# Shaping a nanobody against a cold-shock protein

An arginine projects from a loop beside a patch of exposed phenylalanines on the target, a cold-shock protein from an unclassified Bradyrhizobium. The binder is a nanobody, with three binding loops (CDR1 to CDR3) on a framework. Structures and binding changes alike are a model's computed view of each interface, not measurements.

Target sequence: MPIARVTFVNQNRGFGFLRPESERDADLFFPVSNVVTDFDSIEVGDRVDYETLHDDRKPVGRQSKAVAVRVIGR

Starting nanobody: QVKLEESGGGLVQAGGSLRLSCAASGRISDNTVMGWFRQTPGKERELVAAIDIEEGETHYADSVKGRFTISRDNAKSTVYLQMNSLKPEDTAVYYCAAIYIPSSPQYWGPGTQVTVSS

This is the structural model for those sequences.
């Protein structure tokens, strides 16, 4: 599973951003509905694992977001 | 649908400043986060700065905090990135993105090159 840090979260608006540990992985948007652990407790700096979903309804190669986001540490 | 177009990139010496613009040519809903990502060869895109169009909340990568400022002009459907105290490490293609909350359709501009010489 790829590993990232949460770099931003806005609980009220329901989204955040991830910075993967690998520079070869893009920073990703995630909606809090894609968090499979307790999303009310997700905080900036949390260590997560995640999966990447591409939206195949869009032109090739443009749509990636994080899914199955799980807090694995602080 | 939203089309985004960046402008304002170019060549600048270290310590200099540039202002990037991202003009949207479609409707932007209030439930949109706009931001700037950058990409260097051999790496994937990293988030530089983001702004919530409705609420005005901003976020910056640690590497640019204090040097870059994101702002919006909703009347012009335009977002700006003021880049001050530029370093060679800031050299990249800068992409504007618009992300709809919560379902996350994402729209990207074609990118603008910023080159900071030592």

Numbering is sequential along each chain, not an antibody scheme. Every swap is in the binder and is made on the running best, initially the starting design.

## Round 1

What does D30P+A50N+Q106R+Y107M do? Asp30's backbone hydrogen-bonds to target Arg13, Ala50 rests on target Phe17, Gln106 bonds to target Gln63 and Ser64, and Tyr107 grazes that glutamine.

Prediction: Binding is greatly reduced, and the model cannot place the binder reliably. Polar asparagine may suit the phenylalanine poorly, but no swap is isolated.

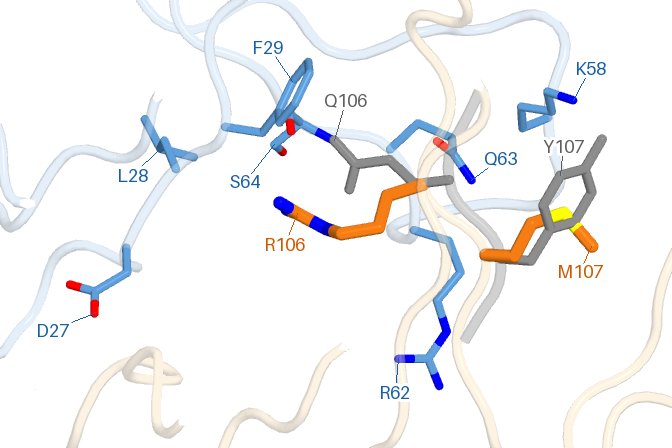
Q106R+Y107M overlaid on the earlier pose near target Arg62, Gln63 and Ser64, with old side chains gray, new ones orange and target residues blue. Dashes in these pictures mark polar contacts in a single prediction; the text goes by what most predictions agree on, which may be fewer bonds.

## Round 2

How does T32S+I99V+Y107L fare? Ile99 in CDR3 lies against target Phe17 and Phe29, while Thr32 and Tyr107 only brush target Arg13 and Gln63, respectively.

Prediction: It scores far below the start, with no dependable pose. Valine, one carbon shorter, may cover the two rings less well.

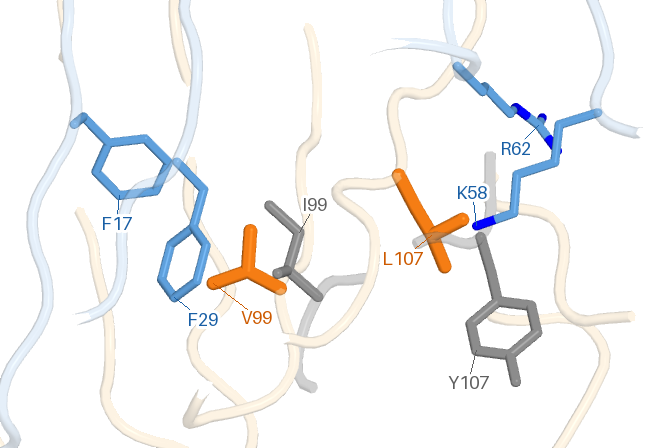
I99V+Y107L with target Phe17 and Phe29.

## Round 3

What follows from H59F+I101A+S103R+P105K? His59 meets target Phe8, Ile101 meets target Phe15, and Ser103 and Pro105 skim target Lys65 and Gln63.

Prediction: The effect is negative. Phe59 adds contact with target Thr7, and Ala101 still reaches the ring, but Lys105 sits near target Lys58. Charge repulsion and the smaller alanine could both contribute.

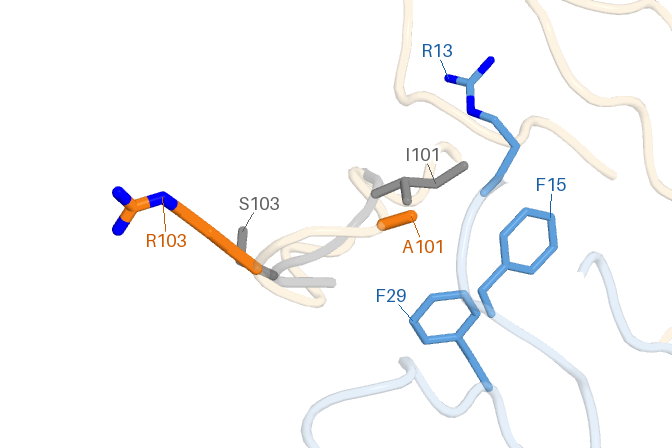
I101A+S103R with target Arg13, Phe15 and Phe29.

## Round 4

And N31A+A50R+I101T? Asn31 in CDR1 hydrogen-bonds to target Arg13, while Ala50 and Ile101 touch target Phe17 and Phe15.

Prediction: The variant binds much worse, and its placement is uncertain. Losing a hydrogen-bonding side chain while putting polar groups against aromatic rings is a plausible cause.

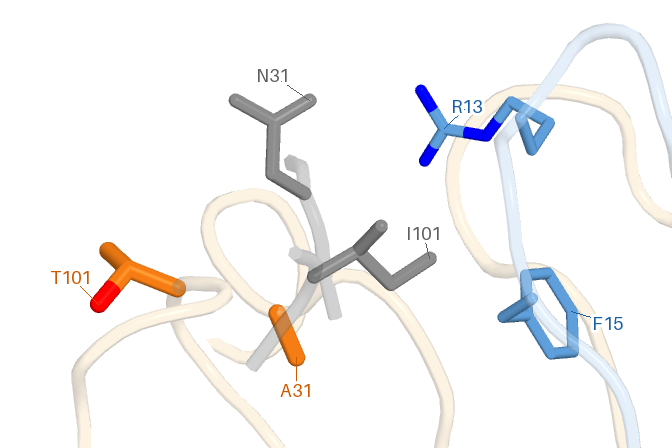
I101T+N31A overlaid on the earlier pose beside target Arg13 and Phe15.

## Round 5

What about I101T+S103P+S104K+Y107F, all in CDR3? Ile101 and Ser104 contact target Phe15 and Phe29, while Ser103 and Tyr107 lie at the fringe, by target Lys65 and Gln63.

Prediction: The set is very harmful, leaving no trustworthy pose. Thr101 offers less nonpolar surface, and Lys104 may be unwelcome near the target's lysine.

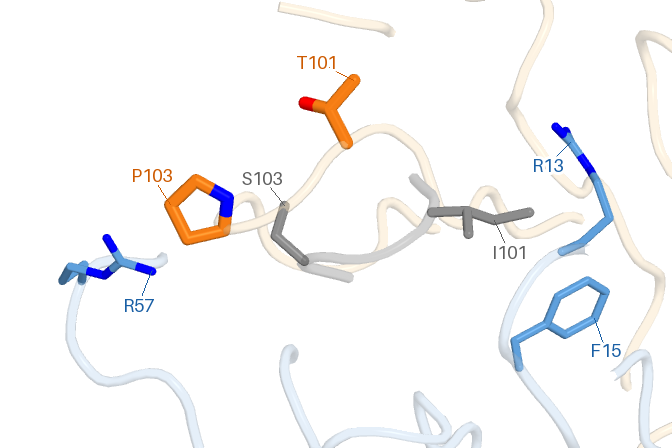
I101T+S103P overlaid on the earlier pose with target Arg13, Phe15 and Arg57.

## Round 6

How does the interface respond to V33I+A50V? Val33 in CDR1 touches target Phe15 and Phe17, and Ala50 in CDR2 shares the latter ring.

Prediction: Binding is reduced, and the pose is unclear. Both swaps add bulk, perhaps more than this spot can hold.

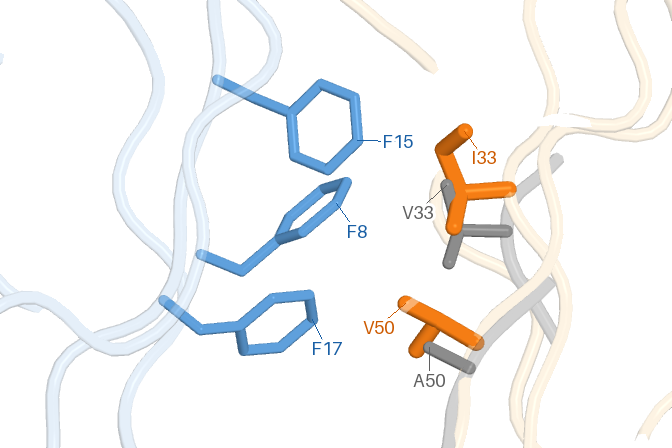
V33I+A50V with target Phe8, Phe15 and Phe17.

## Round 7

What comes of E54G+E55I+I99W? In CDR2, Glu54 forms a salt bridge with target Arg13 and Glu55 leans on it. Ile99 spans target Phe17 and Phe29.

Prediction: Binding is improved, making this the running best. Gly54 gives up the bridge, Ile55 lies against the arginine, and Trp99 covers both rings. The binder's Val33, Phe37 and Ile101 gain contacts with target Phe29, Asp27 and Gly14, respectively. Closer nonpolar packing may outweigh the lost charge pair.

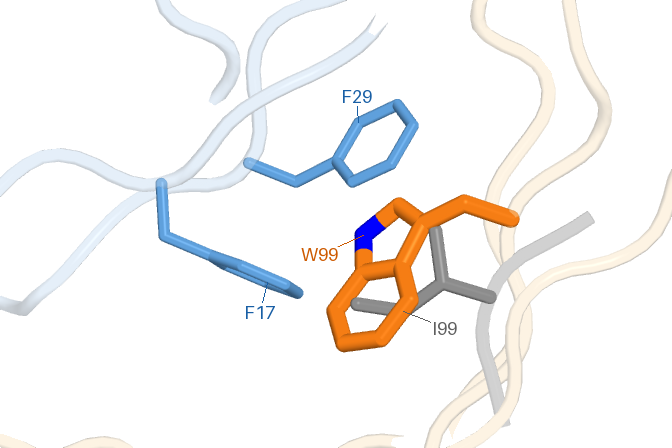
I99W with target Phe17 and Phe29.

## Round 8

Where does I55E+I101Y lead? Ile55 rests on target Arg13, and Ile101 on target Arg13, Gly14 and Phe15.

Prediction: It scores below the running best. Glu55 makes a salt bridge to the arginine, and Tyr101 hydrogen-bonds to it and reaches target Phe29, though it leaves the glycine. These contacts do not readily explain the drop.

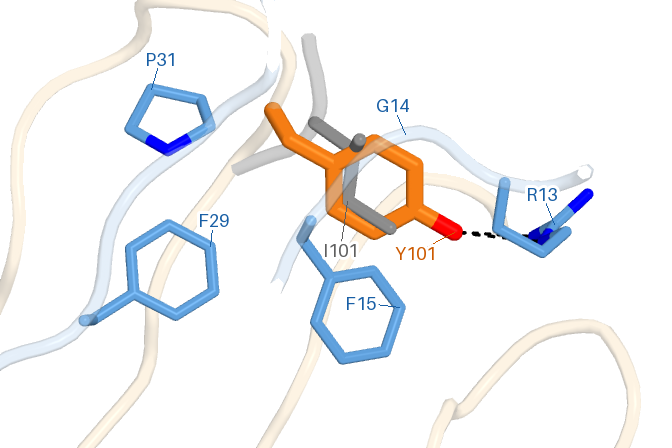
I101Y with target Arg13, Gly14, Phe15 and Phe29.

## Round 9

What does D30E+D52N+S104T change? Asp30's backbone and Asp52's charge both hold target Arg13, and Ser104 now hydrogen-bonds to target Lys65.

Prediction: The effect is strongly negative, and no reliable pose emerges. Neutral Asn52 cannot form a salt bridge, which makes it a suspect.

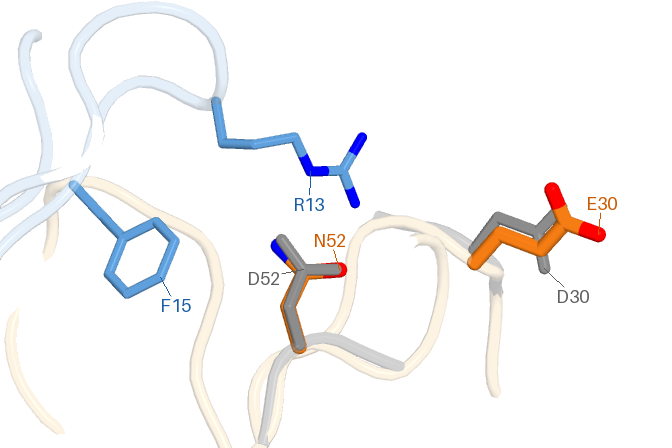
D30E+D52N overlaid on the earlier pose beside target Arg13 and Phe15.

## Round 10

How does S104A+P105D turn out? Ser104 bonds to target Lys65, and Pro105 has no lasting contact.

Prediction: The pair is helpful and becomes the running best. Ala104 settles against target Phe29 and Pro31, and Asp105 forms a salt bridge with the lysine, although the binder's Pro102 loses a backbone bond to target Ser33. The two swaps may divide the work, one nonpolar and one charged.

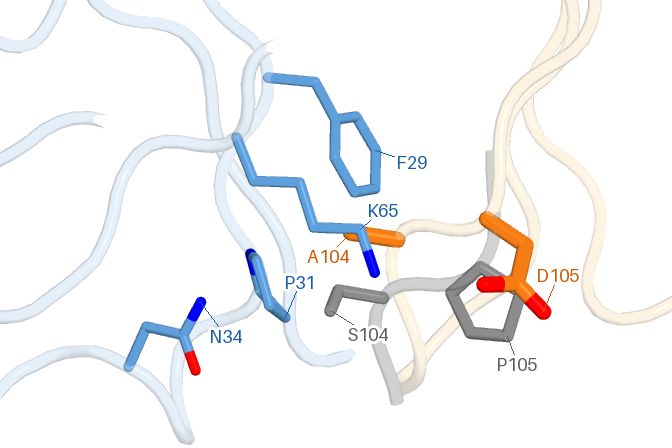
S104A+P105D with target Phe29, Pro31 and Lys65.

## Round 11

What is the effect of T58L+Y100I? Thr58 scarcely reaches target Phe8, and Tyr100 makes no consistent contact.

Prediction: Binding is essentially unchanged, and the running best stays. Both positions remain peripheral. The binder's Val33 leaves target Phe17 and its Asp105 loses the salt bridge, so neither contact seems indispensable.

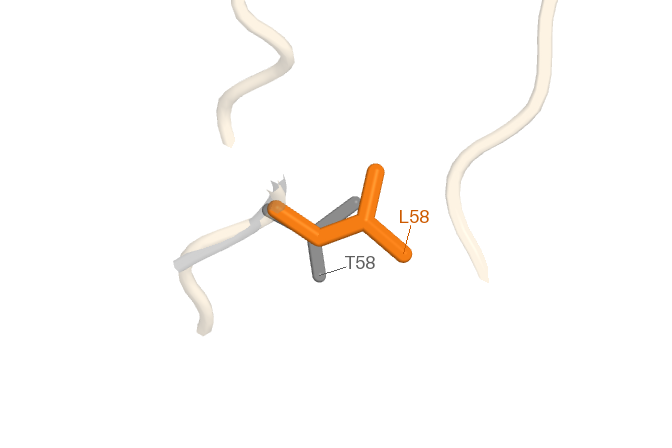
T58L, with no target residue close enough to draw.

## Round 12

What happens with I55D+E57I+W99I+Q106T? Ile55 touches target Arg13, while Glu57 touches target Phe8 and bonds to target Asn10. Trp99 covers target Phe17 and Phe29, and Gln106 engages target Arg62, Gln63 and Ser64.

Prediction: This variant binds better and is carried forward. Asp55 takes over the bond to the asparagine, Ile57 rests on Phe8, Ile99 keeps both rings, and Thr106 largely withdraws. The binder's Asp52 and Ile101 gain target Phe15 and Phe29, respectively. CDR2's polar and nonpolar groups may now be better matched, and tryptophan is evidently not required.

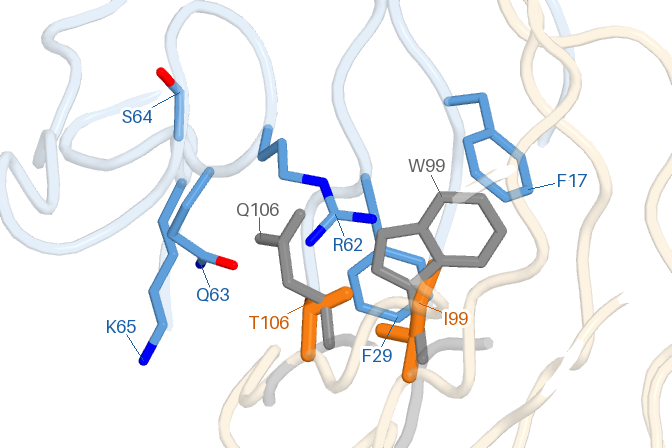
Q106T+W99I with target Phe17, Phe29, Arg62 and Gln63.

## Round 13

And T58V+H59F+S103Y+A104V? Thr58 grazes target Phe8, and His59 sits on it. Ser103's backbone bonds to target Lys65, and Ala104 nestles among target Phe29, Pro31 and Lys65.

Prediction: The swaps are harmful. Phe59 again adds target Thr7, but the backbone bond, position 104's contact with the lysine and Asp105's salt bridge all go. Extra bulk may displace this stretch of CDR3.

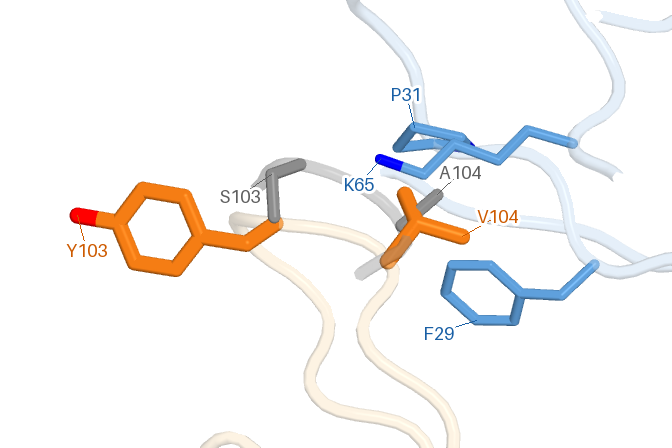
A104V+S103Y with target Phe29, Pro31 and Lys65.

## Round 14

How does A50I+I57L+A104V compare? Ala50 meets target Phe17, Ile57 meets target Phe8, and Ala104 meets target Phe29, Pro31 and Lys65.

Prediction: It scores far below the running best. Leu57 and Val104 keep those partners, and Ile50 adds Phe8. However, the binder's Val33, Asp52 and Asp55 lose packing against target Phe17, Phe15 and Arg13, respectively. Ile50 may wedge its neighbours away.

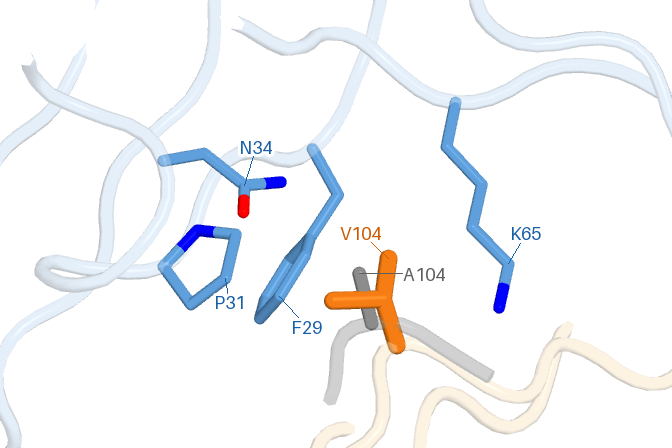
A104V with target Phe29, Pro31 and Lys65.

## Round 15

What results from D52Y+I101L? Asp52 forms a salt bridge with target Arg13 and touches target Phe15, while Ile101 spans target Phe15 and Phe29.

Prediction: Binding is sharply reduced. Leu101 keeps both rings, but Tyr52 merely leans on the arginine. The binder's Asp30 and Asp55 also lose their bonds to target Arg13 and Asn10. As in round 9, losing the charge at 52 is a likely cause.

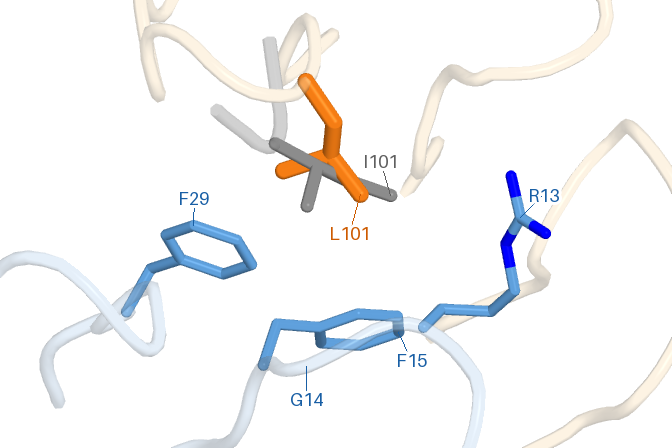
I101L with target Arg13, Phe15 and Phe29.

## Round 16

What does T58I+I101P+P102V bring? Ile101 covers target Phe15 and Phe29, Thr58 brushes target Phe8, and Pro102 skims target Pro31 and Ser33.

Prediction: The effect is negative. Ile58 and Val102 make little or no contact, Pro101 loses Phe15, and the binder's Ala104 leaves target Lys65. Moving the proline may reshape CDR3.

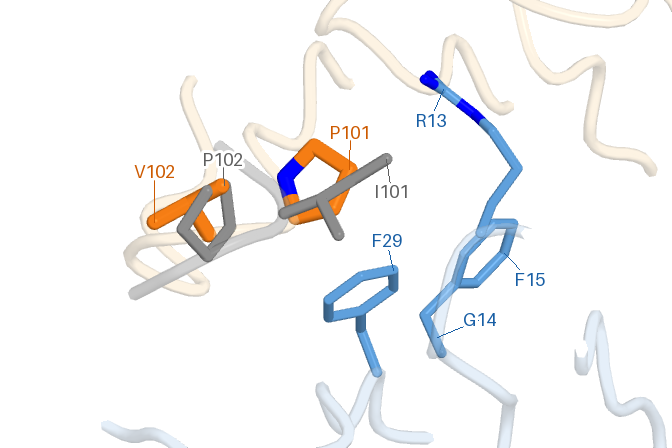
I101P+P102V with target Phe15 and Phe29.

## What this target wants

The overall best is the round 12 design, which carries E54G+E55D+E57I+S104A+P105D+Q106T. It has a confidently modelled interface and is predicted to bind far better than the start.

Final nanobody: QVKLEESGGGLVQAGGSLRLSCAASGRISDNTVMGWFRQTPGKERELVAAIDIGDGITHYADSVKGRFTISRDNAKSTVYLQMNSLKPEDTAVYYCAAIYIPSADTYWGPGTQVTVSS

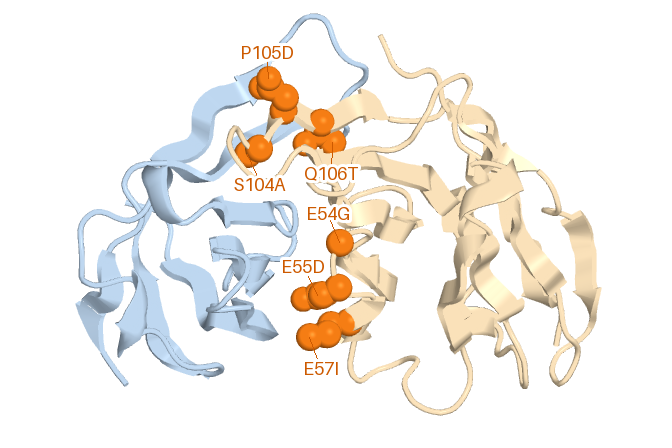
The final complex, with the target pale blue, the binder pale orange and the changed side chains as orange spheres.

The predictions favor compact nonpolar side chains over the target's phenylalanines: binder Val33, Ala50 and Ile99 on Phe17, Ile101 across Phe15 and Phe29, Ala104 by Phe29, and Ile57 alongside His59 on Phe8. Position 99 also accepts tryptophan.

Around that patch, they favor aspartates, with binder Asp52 facing target Arg13, Asp55 facing Asn10 and Asp105 facing Lys65. The framework's Glu44 and Arg45, never varied, add backbone bonds to target Glu23 and Asp27.

The changes to avoid are enlarging Ala50, putting anything larger than serine at 104, removing Asp52's charge, replacing Ile101 and adding positive charge to CDR3. Every variant with one of these is predicted to bind worse, though swaps always come in groups, so each warning is an inference.